Side-chain replacements in a minibinder against bacterioferritin

The target was bacterioferritin, a bacterial iron-storage protein. Its site comprised a largely nonpolar helical surface, bordered by polar residues and an extended loop.

Target sequence: MQLENKDKVFEILNKILETEMAGVVRYTHYSLMIIGHNRIPIVSWMQSQAKESLAHATEAGEMITHFDGHPSLEIAELSETYQHNIDNILRESLEHENKAKDYYYELLKLVEGKSVLLEEYARKLIVEEETHIGEVEKMLRRSY

Starting binder, 89 residues: SKKKKRKKKNIDIEFFRKYVEVAERILALGNPDVPRLHRLMMELIKEGVPLEEGAEILRENAKYPTEEFMDLMKELLKFNIDWYDSRHN

Here is the predicted structure of the unmutated complex.
């Protein structure tokens, strides 16, 4: 299978991989730090997001190797999150989810009309990221 | 010299898969010490406290130091030390 603009596709897929791995660390860290009553549903959501980020990173890595690329070992930049309240953690999560979504849109724009495999991959992950963004926005509206 | 020629520990997807699994096992125990000890763990790492000393400090500060819980917290500490070291050489 031939892939046009291979270098740019690998660059974006590796940014996705790096960002999703940052999500694994971010959500696992949050799940272990949240305090307060009513924390259990948010901790459960954070655990779910960590596992999904790991699955997404795995998929990005598999996509890269499918096209004979080399997956990055780097992780996107993470901020220290000591003593964040739930609202701050949710706003940081929203920023993260939007960043991941933007990379998936960038990938789709690059490969649309050129690779059905990458198109379907990008569209699937856009749906998942926009779903997560909506979930975070609902949590923020309830004010923990 | 020779340490610079050795491959760094590979921090890859499998490393983080195990990290997530350990965190899940810790949270499944329902131990109320988790948030406080996790914050302490992060401070110990920033100060460069070695694994064995850090694990002992965590145990000394736990209100409910069951053996299973403390073993898992030590595993989590090791993952976080390895990750921190990979970023800061």
């Amino acid at each position: 299978m031939q892939l046009e603009n291979k270098d740019k596709v690998f660059e974006i897929l590796n940014k996705i991989l790096e960002t999703e791995m940052a999500g694994v660390v971010r959500y696992t860290h949050y799940s272990l730090m949240i305090i307060g009553h009513n924390r259990i549903p948010i901790v459960s959501w954070m655990q779910s997001q960590a596992k999904e980020s790991l699955a997404h990173a795995t998929e990005a890595g598999e996509m890269i190797t499918h096209f004979d690329g080399h997956p990055s070992l780097e992780i996107a930049e993470l901020s220290e999150t000591y003593q964040h309240n739930i609202d701050n953690i949710l706003r940081e999560s929203l920023e993260h989810e939007n960043k991941a979504k933007d990379y998936y849109y960038e990938l789709l724009k690059l490969v649309e009309g050129k690779s059905v495999l990458l198109e379907e991959y990008a569209r699937k992950l856009i749906v998942e990221e926009e779903t997560h963004i909506g979930e975070v926005e609902k949590m923020l509206r309830r004010s923990y | 010299s020779k340490k610079k020629k050795r491959k760094k520990k590979n921090i890859d997807i499998e490393f983080f898969r195990k990290y997530v699994e350990v965190a899940e096992r810790i949270l499944a125990l329902g131990n109320p010490d988790v948030p406080r000890l996790h914050r302490l763990m992060m401070e110990l790492i920033k100060e460069g406290v070695p694994l064995e000393e850090g694990a002992e400090i965590l145990r000394e500060n736990a209100k409910y130091p069951t053996e299973e819980f403390m073993d898992l917290m030590k595993e989590l500490l090791k993952f976080n030390i390895d990750w921190y070291d990979s970023r800061h050489n």

All structures and changes in binding came from computation, not measurement. Each round made one replacement in the best binder so far, called the template.

1. F16->L altered a residue in the binder's first helix that touched target M21, V24, V25 and I75. With leucine installed, the model indicated a superior binder, which became the template. L16 kept M21 and V24, while binder I11 reached target I75 and binder I13 reached target M21. The smaller side chain may have let its neighbours settle closer.

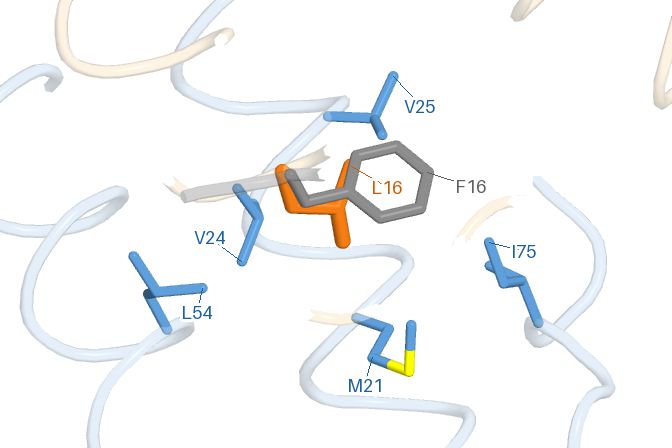
F16->L is shown with the old side chain gray, the new one orange, and target M21, V24, V25, L54 and I75 blue. Dashes in these pictures mark polar contacts in a single prediction; the description keeps to bonds found in a majority of the models.

2. A23->W replaced a first-helix alanine that rested against target L32. With tryptophan in place, predicted binding fell sharply, and the template stood. No reliable pose emerged, so new contacts could not be assigned. There was probably too little room for an indole ring.

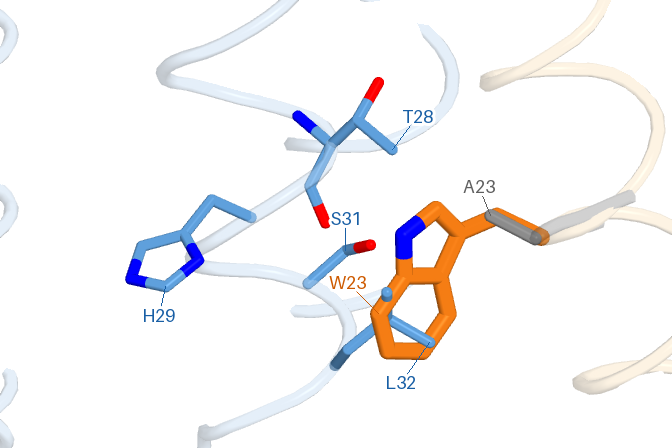
A23->W is overlaid on the template's pose beside target T28, H29, S31 and L32.

3. W83->I changed a fourth-helix residue that spanned target V25, I75 and L78. The computed affinity exceeded the template's, and isoleucine was carried forward. I83 touched only V25, but binder K8 gained a salt bridge to target E74, and binder R87 a hydrogen bond to the target's L78 backbone. These perhaps outweighed the losses, which included binder I13 leaving target M21 and binder H38 leaving target H29.

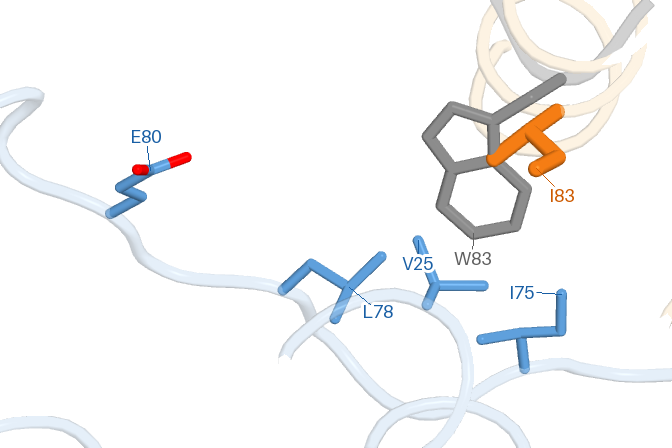
W83->I appears with target V25, I75, L78 and E80.

4. R39->M, in the second helix, replaced an arginine hydrogen-bonded to target H84. Modelled binding was flat against the template, which was retained. Methionine lay against target M33, Y82 and H84, so added packing may have offset the lost bond.

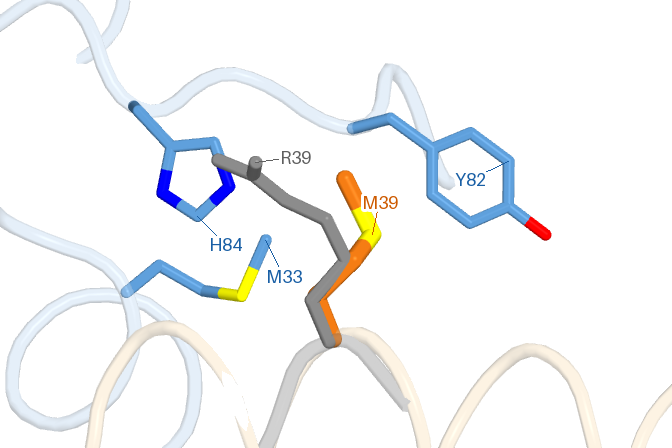
R39->M is drawn beside target M33, Y82 and H84.

5. N10->E put a charge on a binder loop residue touching target L73. The prediction was for an equivalent binder, so N10 stayed. Glutamate still touched L73, and binder M42 picked up target Y82. The charge apparently found no partner.

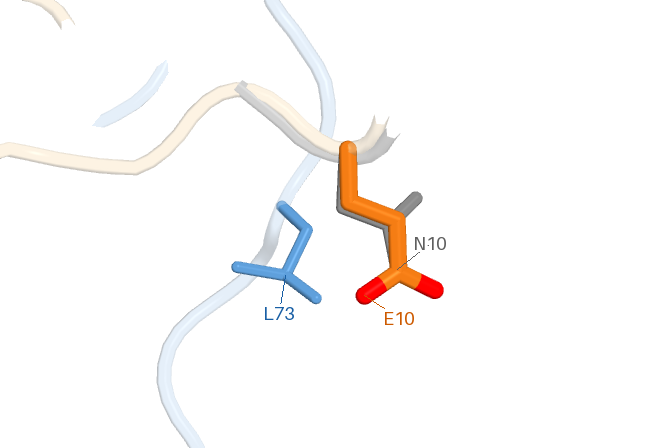
N10->E is shown next to target L73.

6. I83->A shortened the binder side chain that sat on target V25. With alanine in place, predicted binding fell, and I83 was kept. A83 made no persistent contact with the target. Given the earlier tryptophan, this position seemed to prefer a medium-sized hydrophobic group that could still reach V25.

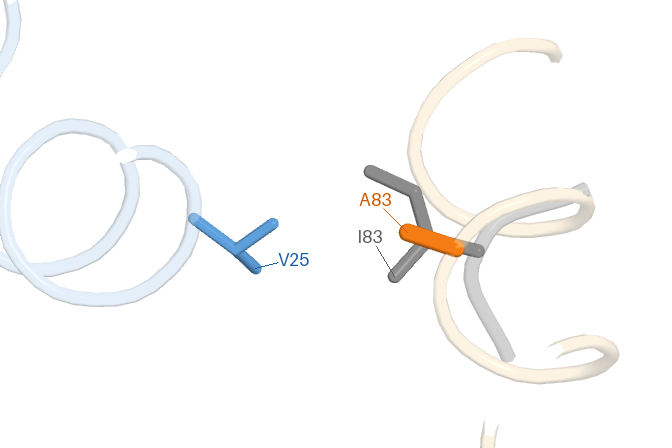
I83->A is shown with target V25.

7. M42->Q replaced a second-helix methionine that only grazed target H29. The expected affinity roughly equalled that of the template, which stood. Glutamine leaned more fully on H29, a contact that seemingly added little.

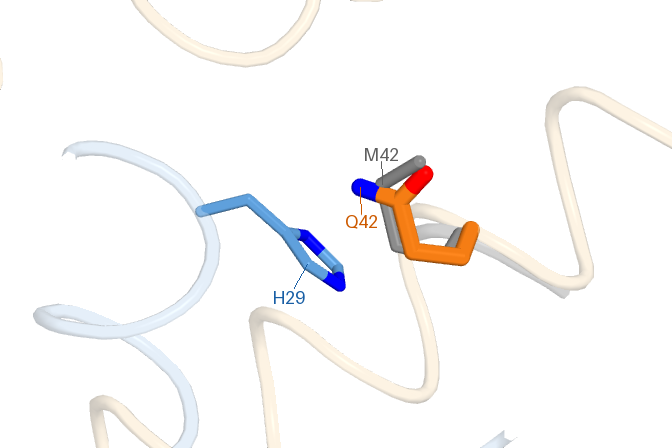
M42->Q appears beside target H29.

8. K46->I changed a second-helix lysine lying against target Y82. Computed binding was flat, and the replacement was not adopted. The shorter, branched isoleucine scarcely reached Y82, suggesting that this contact was dispensable.

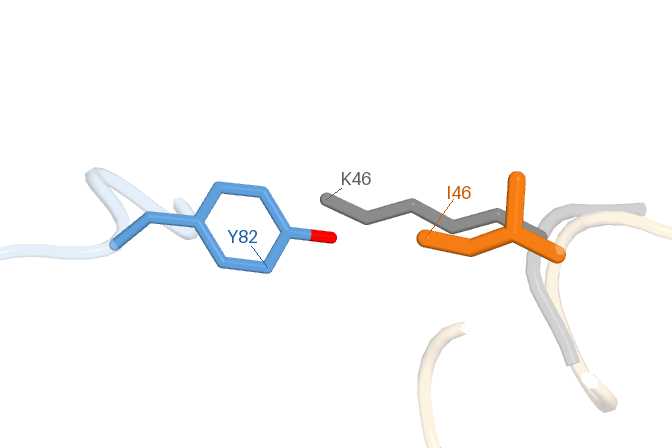
K46->I is drawn with target Y82.

9. P35->A replaced a proline early in the second helix that touched target I35. With alanine installed, the binder was predicted to be equivalent, and P35 remained. A35 contacted target M33 and I35, and binder H38 regained target H29. Either small nonpolar residue appeared to suit this spot.

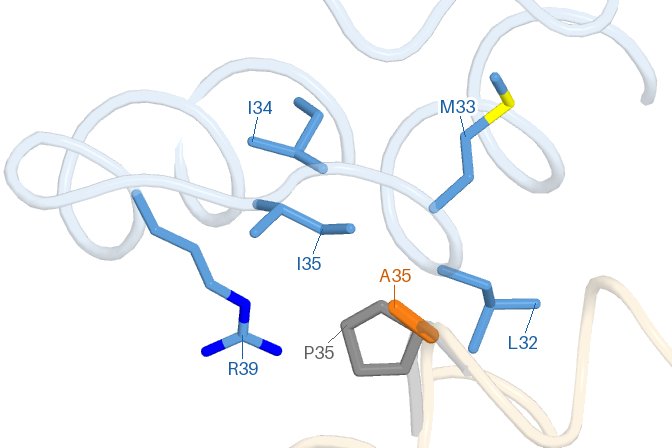
P35->A is shown among target L32, M33, I34, I35 and R39.

10. N10->D put a shorter acid at the binder loop position beside target L73. Modelled binding stayed level, leaving the template unchanged. Aspartate kept the L73 contact, which seemed indifferent to the choice among asparagine and the two acids.

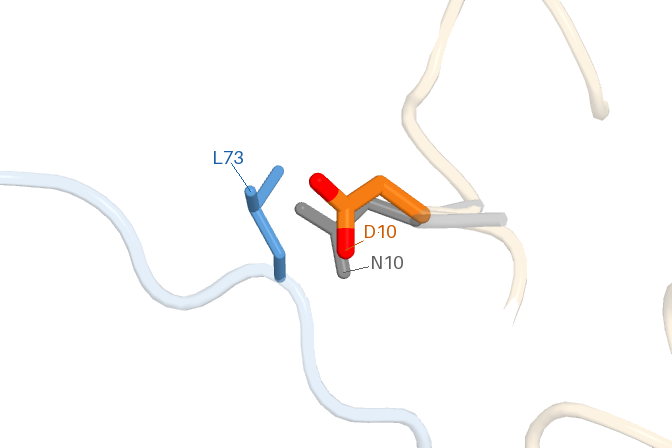
N10->D appears next to target L73.

11. I13->W enlarged a first-helix residue that touched target A57. The predicted affinity trailed the template's, so I13 stayed. Tryptophan reached target L17, A57, T58 and G61, while binder V20 and H38 gained target K51 and H29, respectively. However, the salt bridge from binder K8 to target E74 disappeared. Fitting the ring may have shifted the binder at a cost the extra packing could not repay.

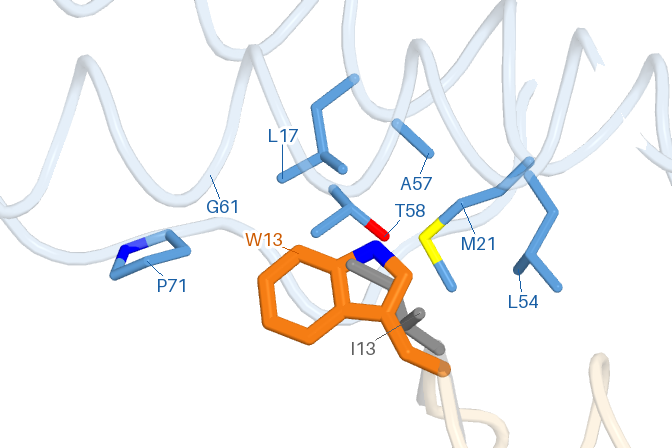
I13->W is drawn with target residues including L17, A57, T58 and G61.

12. M42->H returned to the binder methionine that brushed target H29. Computed binding was flat, and M42 was retained. Histidine touched target H29 and Y82, while binder R39 moved its packing from target H84 to Y82. As with glutamine, closer contact here seemed to count for little.

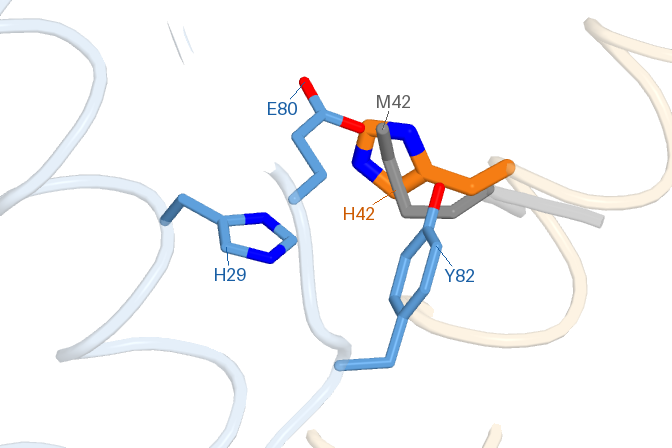
M42->H is shown with target H29, E80 and Y82.

13. R87->I replaced the fourth-helix arginine that lay against target L78 and hydrogen-bonded to its backbone. The model gave an equivalent binder, and the template stood. Isoleucine kept the packing without the bond, so either that bond was worth little or a more hydrophobic contact compensated.

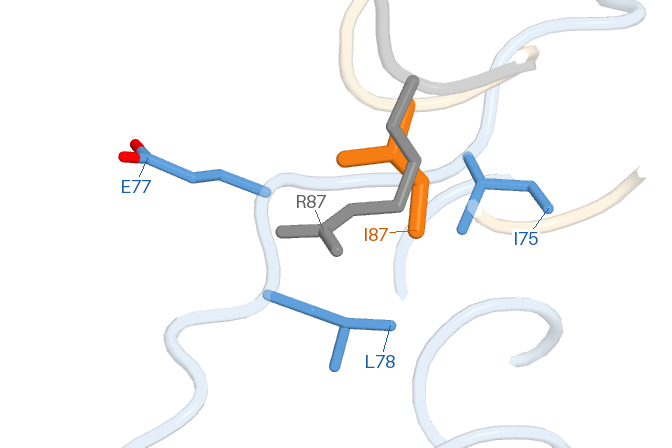
R87->I appears beside target I75, E77 and L78.

14. R87->Q exchanged the same arginine, bonded to target L78, for a neutral amide. With glutamine in place, predicted binding rose, and this variant became the template. Q87 hydrogen-bonded to the backbone of target I75, A76 and L78 and rested against E77 and L78. An amide both donates and accepts hydrogen bonds, which probably suited the exposed loop backbone. Binder R39 and E43 also engaged target Y82, the arginine bonding to its backbone.

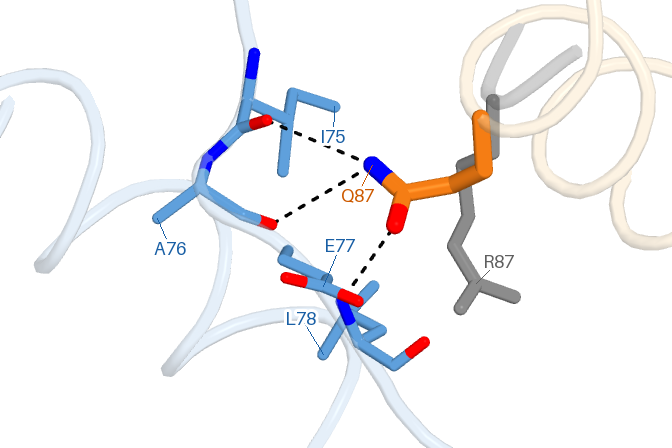
R87->Q is drawn with target I75, A76, E77 and L78.

15. R17->M changed a first-helix arginine resting on target L54. The expected affinity about matched the template's, and R17 stayed. Methionine preserved the contact, and binder M42 reached target E80. The aliphatic part of either side chain was presumably enough for L54.

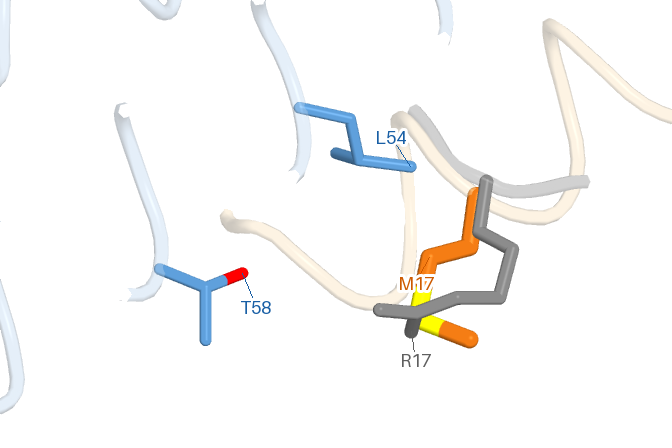
R17->M is shown beside target L54 and T58.

16. L27->W enlarged a first-helix leucine nestled among target S31, L32, V43 and Q47. Modelled binding was flat, so L27 was kept. Tryptophan held V43, gave up the others and reached target I40, while binder M42 touched target E80. The ring apparently traded one patch for a comparable one.

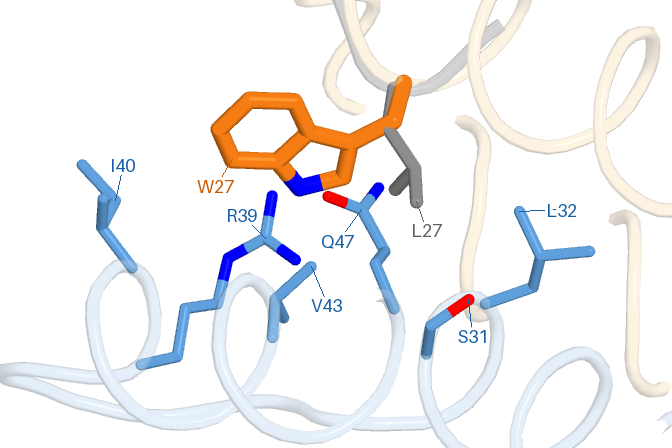
L27->W appears among target S31, L32, R39, I40, V43 and Q47.

The best design carried F16->L, W83->I and R87->Q. Its predicted binding was far better than the starting design's, and its interface was modelled with confidence.

Final sequence: SKKKKRKKKNIDIEFLRKYVEVAERILALGNPDVPRLHRLMMELIKEGVPLEEGAEILRENAKYPTEEFMDLMKELLKFNIDIYDSQHN

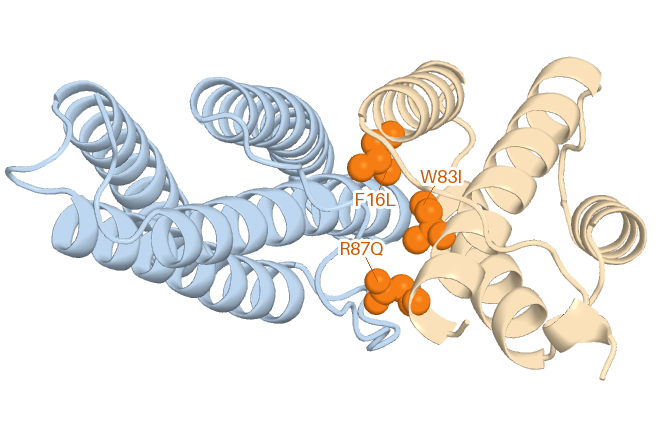
The final complex has the target pale blue, the binder pale orange, and the replaced side chains L16, I83 and Q87 as orange spheres.

The predictions favored moderately sized nonpolar side chains over the target's helices: binder I13 on M21, A57 and T58, binder L16 on M21 and V24, and binder I83 on V25. They also favored a small residue at binder position 23, which joined binder L27, V34, H38 and L76 around target L32. Against the target's loop from I75 to L78, they preferred a backbone-bonding amide at binder position 87. Binder E24 formed a salt bridge with target K51, and binder H38 a hydrogen bond with target H29, though neither position was varied.

Binder positions 10, 17, 27, 35, 39, 42 and 46 tolerated the replacements tried without predicted gain. The predictions argued against tryptophan at 23 above all, and also against large aromatics at 13, 16 and 83, or trimming 83 until it no longer reached the target.